# Fitting a nanobody to the helical face of a Rap1a immunity domain protein

How do you cover a protein surface where nonpolar side chains sit right beside charged ones? Burying the nonpolar part pays, but any polar group stripped of its water along the way needs a new partner. That is the problem posed by this largely helical site on a Rap1a immunity protein domain-containing protein from Betaproteobacteria. The binder is a nanobody (VHH).

Target sequence: MYMNVRRFMLILCVFAAGIAPSHAEQIQKQFITSQEVREWSMSSDADIRNKFSGFVLGIHDAFNELFFCTQSSVSGLDIELTARAYLSANSQLRHKSGADVIRQSLSDAYKCGKR

Starting nanobody: EVQLVESGGGVVQPGGSLRLSCAASGFTFRNYAMYWYRQAAGIERELIASILRNGVKYYVKSVKGRFTISRDNSENTMYLQMNSLRAEDTGLYYCAKASLDSSSDLSLGSDFFDYWGQGTLVTVSS

Computed backbone of the complex, before any changes:
């Protein structure tokens, strides 16, 4: 119920104008922006490009089978290029969490199908 | 020797359609991500569409819903179907290839640098 599903939990909120039970917005401490991840992938410095790769593959390994499903034929480079292409196509997301944007790119590309 | 040869550009009226082709040679086409870039006069070249080796596709907001990228690995050819063309779509359209073979496990710090063709001109007359 992160995004927008709080609408049905307005039970008492409807009766108390301006007083809703707080769905505590998760206090999400975030260190890395989408812009920063994109810039890493475009760097002329190989150590910085390796930071991009490690970050993206770390997100893949953390959330695979939870938010997306990569088949055995999908290489690590496929994942890196998926993330890079998504970041390039979605520069309007530059201010958002890098981890969230990367996870979304993989969710869009690698659906879990019937499972 | 990587070669990318674009074709299919031309003059069309607003609302019209064009299909661009990119004939590729000199590399194992099926293994590489491919891209379309566009350059309008006085503007830097912009990425407009991407297609990965596994068929995953991305579009910038200004073309999403109007343009369709596709590839035919048996013909070593990438396509861009452009519908509902607008005057702002006028420009030089470039086919581009990712630098890395996507069948590799990891980039390992390699440059993601793209290779470009010579471009094909699209003019949407208003």
């Amino acid at each position: 119920m992160y995004m927008n599903v709080r609408r049905f939990m307005l039970i008492l909120c409807v009766f108390a104008a301006g007083i809703a039970p707080s769905h505590a917005e998760q206090i999400q401490k975030q260190f890395i922006t989408s812009q920063e991840v994109r810039e890493w992938s475009m760097s002329s410095d190989a150590d910085i490009r390796n930071k991009f790769s490690g970050f993206v593959l770390g997100i893949h390994d953390a959330f695979n089978e939870l938010f997306f499903c990569t088949q055995s034929s999908v290489s690590g480079l496929d994942i890196e290029l998926t993330a890079r292409a998504y970041l390039s196509a979605n520069s309007q997301l530059r201010h958002k969490s890098g981890a969230d944007v990367i996870r979304q790119s993989l969710s869009d590309a690698y659906k879990c199908g019937k499972r | 020797e990587v070669q990318l040869v674009e074709s299919g550009g031309g003059v069309v009226q607003p609302g019209g359609s064009l299909r661009l082709s990119c004939a590729a040679s000199g590399f194992t086409f099926r293994n590489y991500a491919m891209y379309w870039y566009r350059q309008a006069a006085g503007i830097e070249r912009e990425l407009i569409a991407s297609i990965l080796r596994n068929g995953v596709k991305y579009y910038v907001k200004s073309v999403k819903g109007r343009f369709t990228i596709s590839r035919d690995n048996s013909e070593n050819t990438m396509y861009l179907q452009m519908n509902s063309l607008r005057a702002e779509d006028t420009g030089l359209y470039y086919c581009a290839k990712a630098s890395l073979d996507s069948s590799s496990d990891l980039s390992l710090g390699s440059d993601f640098f793209d290779y470009w063709g010579q471009g094909t001109l699209v003019t949407v007359s208003s």

Numbering runs sequentially along each chain and follows no antibody scheme. All structures and binding effects here are computed, not measured, and may be mistaken. Each round modifies the baseline, meaning the best design so far.

## Round 1: D101G and F112W

Both substitutions are in the binder's CDR3. Asp101 only grazes target Leu77, while Phe112 rests against target Ser41, Phe52, Leu81 and Arg84.

Predicted binding is much weaker, so the starting design remains the baseline. The variant cannot be placed reliably on the target, which leaves no new contacts to read. Tryptophan may be too bulky, or glycine may loosen the loop, but the pair does not separate these effects.

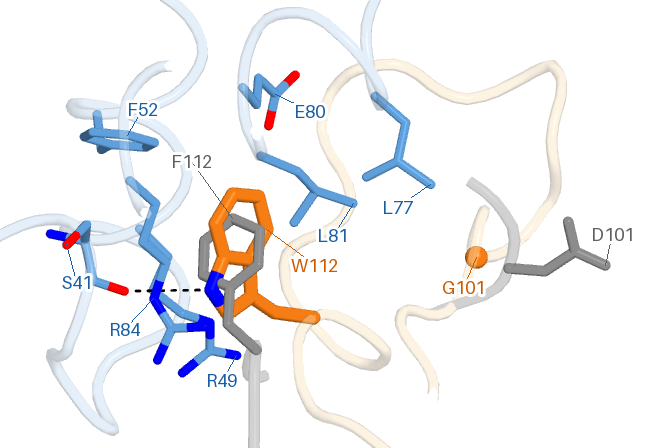
F112W and D101G near target Phe52, Leu77, Leu81 and Arg84, with old side chains in gray, new ones in orange and target residues in blue. In every panel, a dashed line is a polar contact in that particular model; the text follows the consensus of the predictions, so the two can differ.

## Round 2: D105G

The backbone of Asp105, in CDR3, hydrogen-bonds to the backbone of target Gly76 and Leu77.

Glycine is predicted to diminish binding sharply and is dropped. No dependable bound arrangement emerges. Glycine could in principle make the same bonds, so the aspartate probably matters by holding the main chain in a suitable shape.

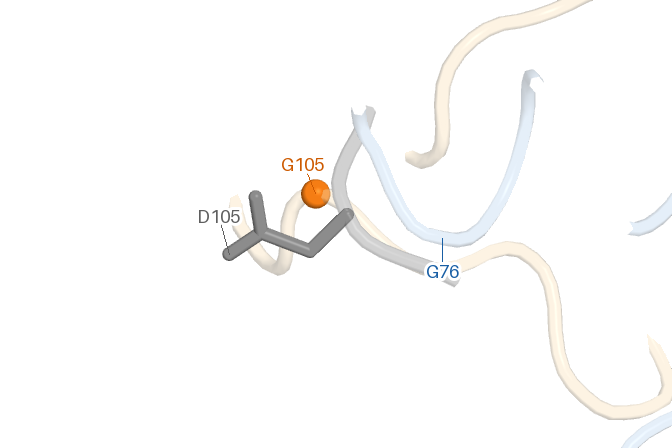
D105G beside target Gly76.

## Round 3: S110D

Further along CDR3, Ser110 makes a backbone hydrogen bond to target Arg49.

Aspartate is computed to be favorable, and S110D joins the baseline. The backbone bond persists, and neighboring binder Asp111 now lies against Arg49. Extra negative charge near an arginine is a plausible reason, although Asp110 itself forms no salt bridge in the model.

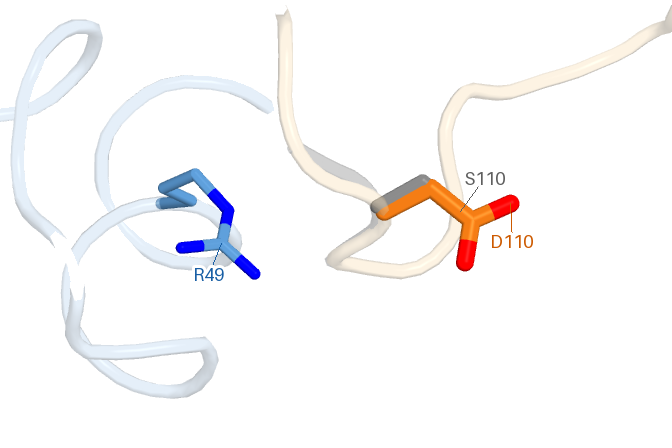
S110D beside target Arg49.

## Round 4: S104N

Ser104 in CDR3 uses its backbone to hydrogen-bond with target Ser75.

With asparagine, predicted binding is far weaker, and serine stays. The modelled complex is too uncertain to interpret. The larger amide may not fit this turn, or may favor a different backbone conformation.

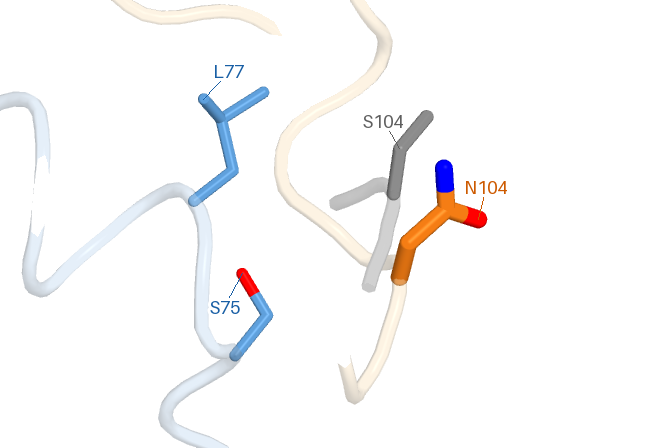
S104N with target Ser75 and Leu77.

## Round 5: F112V

In the current baseline, binder Phe112 leans on target Phe52, Leu81 and Arg84. Valine is also nonpolar, but short and branched.

The substitution is predicted to be very harmful and is discarded. No trustworthy placement is found. Valine probably cannot span the surface that the ring covers, suggesting that hydrophobicity alone is not enough here.

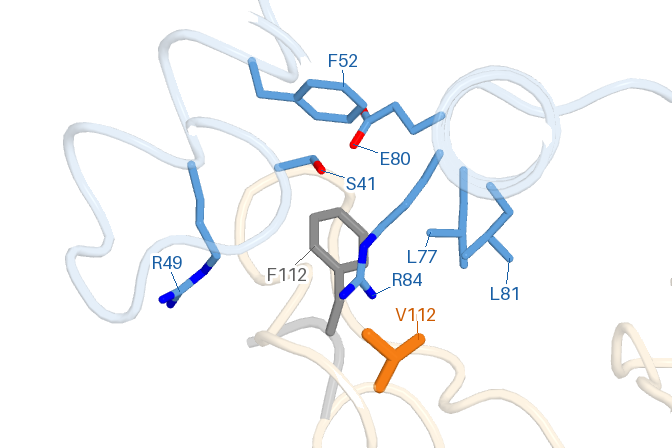
F112V among target residues including Phe52, Leu81 and Arg84.

## Round 6: S102M and L106I

CDR3 Ser102 hydrogen-bonds to target Asp78, contacts Leu77 and bonds through its backbone to Ser75. Leu106, in the same loop, lies against target Leu57 and Gly76.

Together the substitutions are computed to be strongly unfavorable, and neither is kept. The binding geometry is unresolved. Methionine removes a hydroxyl suited to Asp78, and isoleucine moves a branch next to the backbone. Either could be responsible.

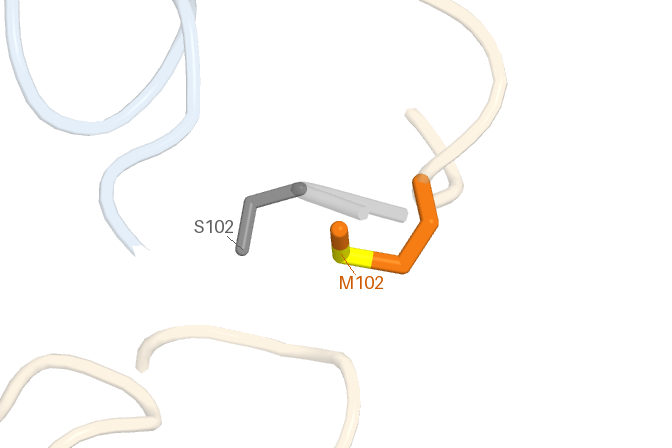
S102M, with the old binder overlaid on the new pose and no target residue near enough to draw.

## Round 7: S104D and L106G

This pair alters binder Ser104, whose backbone bonds to target Ser75, and removes the binder Leu106 side chain, which meets target Leu57 and Gly76.

Predicted binding is much weaker, so the baseline stands. There is no reliable complex to inspect. A new negative charge might be unwelcome near the target's acidic residues, while glycine sacrifices packing and rigidity, but the blame cannot be divided.

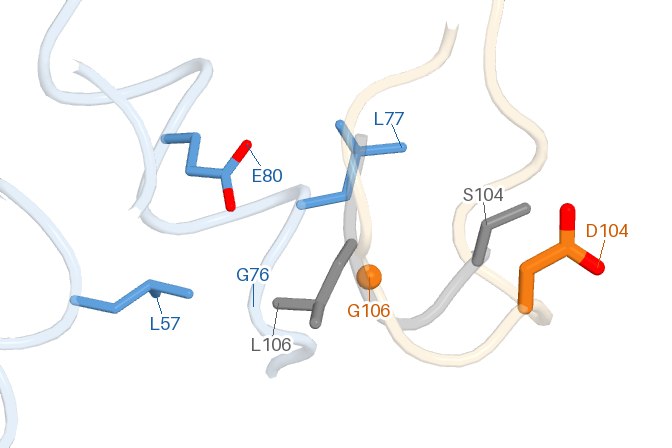
L106G and S104D with target Leu57, Gly76, Leu77 and Glu80.

## Round 8: V56I and S107T

Val56 in CDR2 contacts target Ala109. Ser107 in CDR3 hydrogen-bonds to target Glu80 through both side chain and backbone. Each substitution adds a single carbon.

The pair is predicted to boost binding, and both are carried forward. Ile56 still meets Ala109, whereas Thr107 gives up those hydrogen bonds and only skims target Asn50, Ser53, Leu77 and Glu80. Binder Leu108 now settles against target Phe52 and makes backbone hydrogen bonds to Arg49 and Glu80.

Elsewhere, binder Tyr58 loses its bond to the target Ser105 backbone, binder Ser104 loses its bond to Ser75, and binder Val60 leaves target Ala89. The new seating of Leu108 may outweigh these losses, though neither substitution can be credited alone.

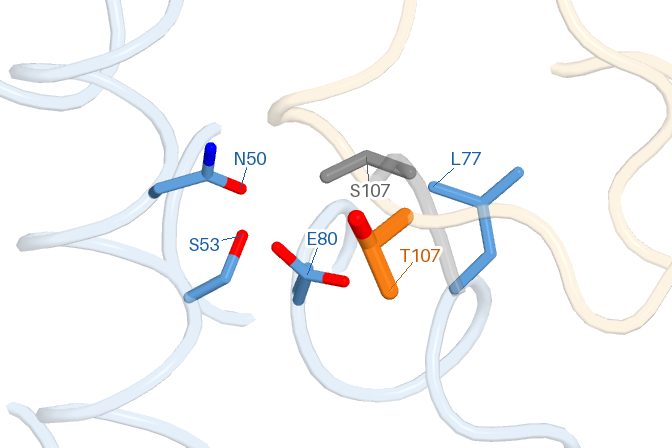
S107T with target Asn50, Ser53, Leu77 and Glu80.

## Round 9: L106G

In the rearranged CDR3, Leu106 makes only glancing contact with target Leu77. Here it becomes glycine with no accompanying change.

This is predicted to diminish binding greatly, and leucine is retained. The variant has no well-defined position on the target. So light a contact does not explain the loss, and added loop flexibility is one possible cause.

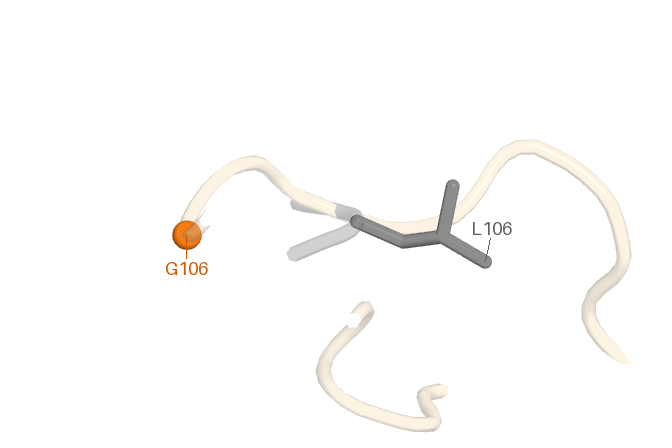
L106G, with the old binder superimposed on the new pose and no target residue within drawing range.

## Round 10: L108D

Binder Leu108 sits against target Ser41, Phe52 and Arg84, with its backbone bonded to Arg49 and Glu80. Aspartate offers a negative charge near those arginines.

The substitution is computed to be highly unfavorable and is not kept. No credible docking results. The likely cost is losing nonpolar packing while forcing a carboxylate against Phe52 and near Glu80.

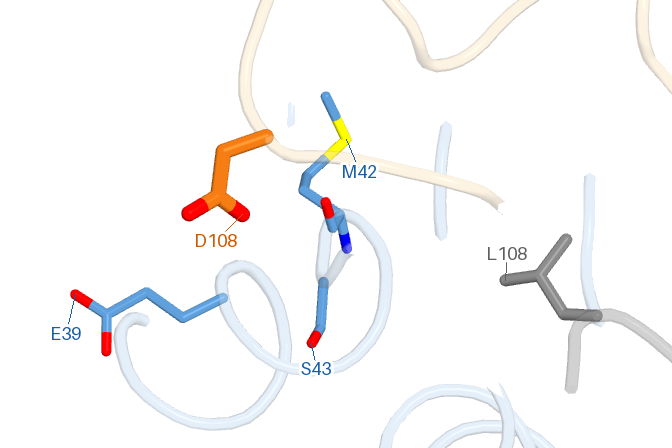
L108D with target Glu39, Met42 and Ser43, the old binder overlaid on the new pose.

## Round 11: Y58K

Tyr58 in CDR2 lies along a target helix, covering Ala85, Tyr86 and Ala89.

Lysine makes predicted binding far weaker, so tyrosine remains. The new contacts cannot be established. A broad ring probably suits this uncharged patch better than a flexible chain with a charged tip.

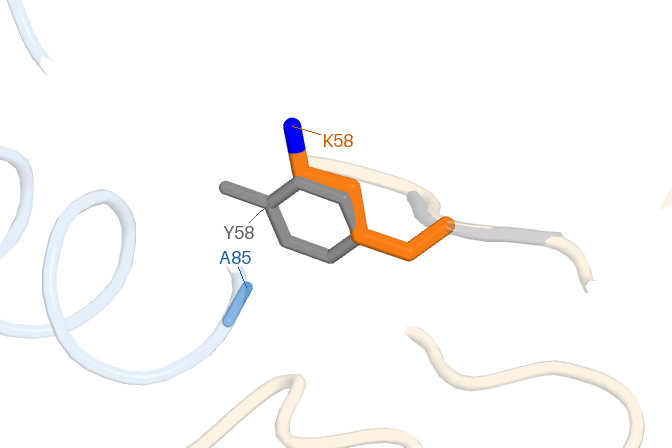
Y58K with target Ala85, the old binder superimposed on the new pose.

## Round 12: N54L

Asn54, also in CDR2, just brushes target Tyr110. Leucine is similar in size but nonpolar.

The substitution is predicted to be helpful and enters the baseline. Leu54 nestles against target Val74. In CDR3, Ser102 regains its contact with target Leu77 and its hydrogen bond to Asp78, and the binder's Gly109 backbone bonds to target Arg49. The simplest reading is that an underused amide has been traded for useful hydrophobic contact.

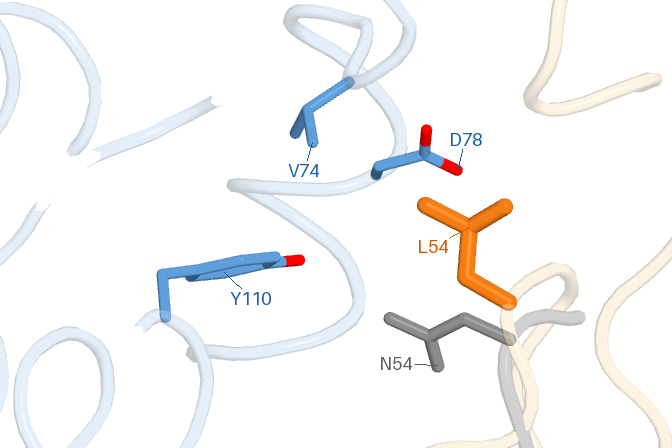
N54L with target Val74, Asp78 and Tyr110.

## Round 13: L106G

The substitution from round 9 is now made on a baseline carrying Leu54. Binder Leu106 still has only marginal contact with target Leu77.

This time glycine is predicted to be harmless, with no clear gain, so the baseline keeps leucine. Gly106 lightly touches target Leu77 and Glu80, and the binder's Leu108 backbone gains a hydrogen bond to target Ser53. Only N54L distinguishes the two backgrounds, so a better CDR2 anchor may let the interface tolerate a looser CDR3.

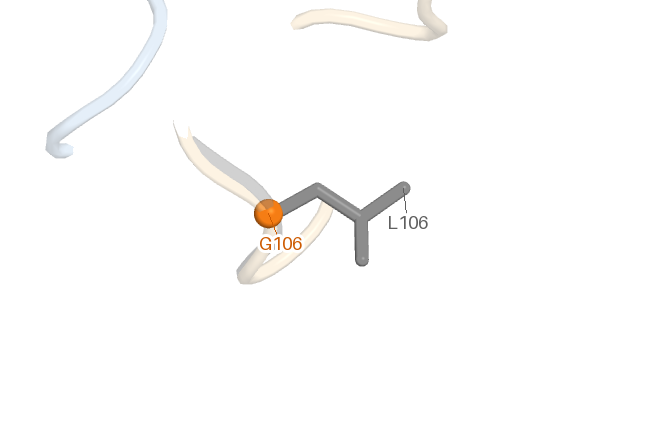
L106G, with no target residue close enough to show.

## Round 14: S102H

Binder Ser102 contacts target Leu77, hydrogen-bonds to Asp78 and reaches Ser75 through its backbone.

Histidine is predicted to be very harmful, and serine stays. His102 keeps the Ser75 bond and lies against target Leu77 and Leu81, while binder Tyr35 gains a hydrogen bond to target Arg84. The bond to Asp78, however, is gone. A small hydroxyl paired with that carboxylate seems to be worth more than extra packing, which also fits the methionine variant in round 6.

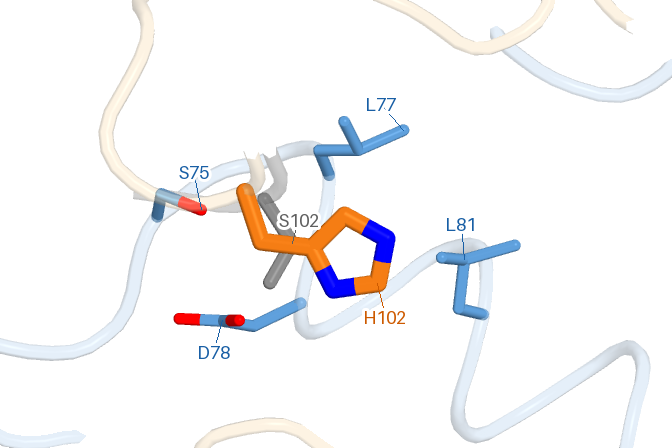
S102H with target Ser75, Leu77, Asp78 and Leu81.

## Round 15: A98L

Ala98, at the base of CDR3, has no consistent contact with the target.

With leucine, predicted binding is stronger, and A98L is kept. Leu98 only just reaches target Leu81 and Arg84, but other contacts shift. Binder Leu108 exchanges target Arg84 for Leu81. At target Arg49, binder Asp111 forms a salt bridge, and a backbone bond from Asp110 replaces that from Gly109. Binder Ser102 loses its contact with target Leu77. The larger side chain may help indirectly, by supporting the loop.

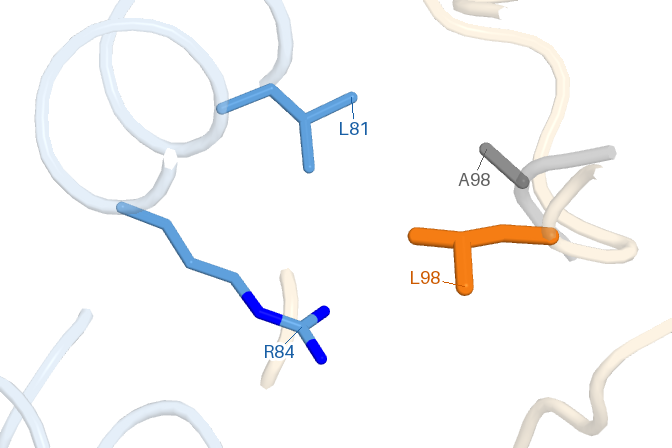
A98L with target Leu81 and Arg84.

## The resulting design

The best design carries N54L, V56I, A98L, S107T and S110D, and its predicted binding is much stronger than that of the starting nanobody. Its interface is modelled with confidence.

Final nanobody: EVQLVESGGGVVQPGGSLRLSCAASGFTFRNYAMYWYRQAAGIERELIASILRLGIKYYVKSVKGRFTISRDNSENTMYLQMNSLRAEDTGLYYCAKLSLDSSSDLTLGDDFFDYWGQGTLVTVSS

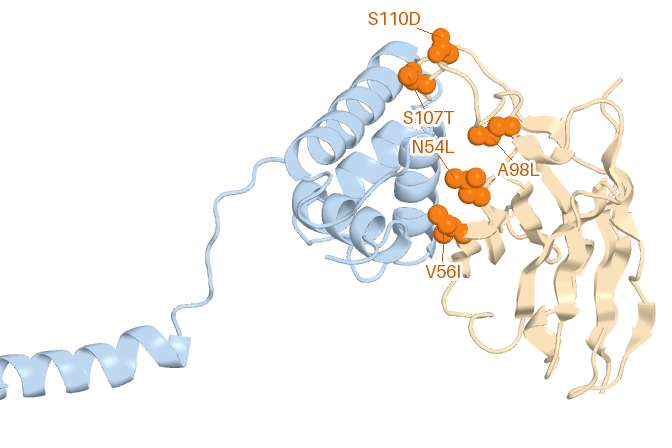
The whole final complex, with the target in pale blue, the binder in pale orange and side chains that differ from the start as orange spheres.

## What this target wants from a binder

In CDR2, the predictions favor mostly nonpolar coverage: Leu52 on target Leu81 and Thr82, Leu54 on Val74, Ile56 on Ala109 and Tyr110, and the Tyr58 ring across Ala85, Tyr86 and Ala89. Binder Arg53 complements these with a salt bridge to target Asp78 and a hydrogen bond to the Ser73 backbone.

In CDR3, they favor a small hydroxyl at position 102 for target Asp78, and a nonpolar Leu108 against target Phe52, Leu77 and Leu81, with binder Leu100 also covering Leu77. Acidic residues at binder positions 110 and 111 suit the region around target Arg49, and leucine is preferred to alanine at binder position 98. Binder Phe112 is worth keeping, although it ends up against Arg49 and its replacements were tested only in its earlier setting.

The predictions argue against lysine at binder position 58, aspartate at 108, valine at 112, and larger side chains at 102 or 104. Glycine in the middle of CDR3 is risky: it is computed to be unfavorable at 105, and is tolerated at 106 only once Leu54 is present. Much of this loop meets the target through its backbone, so the predictions appear to favor side chains that preserve its shape, even where they scarcely reach the target themselves.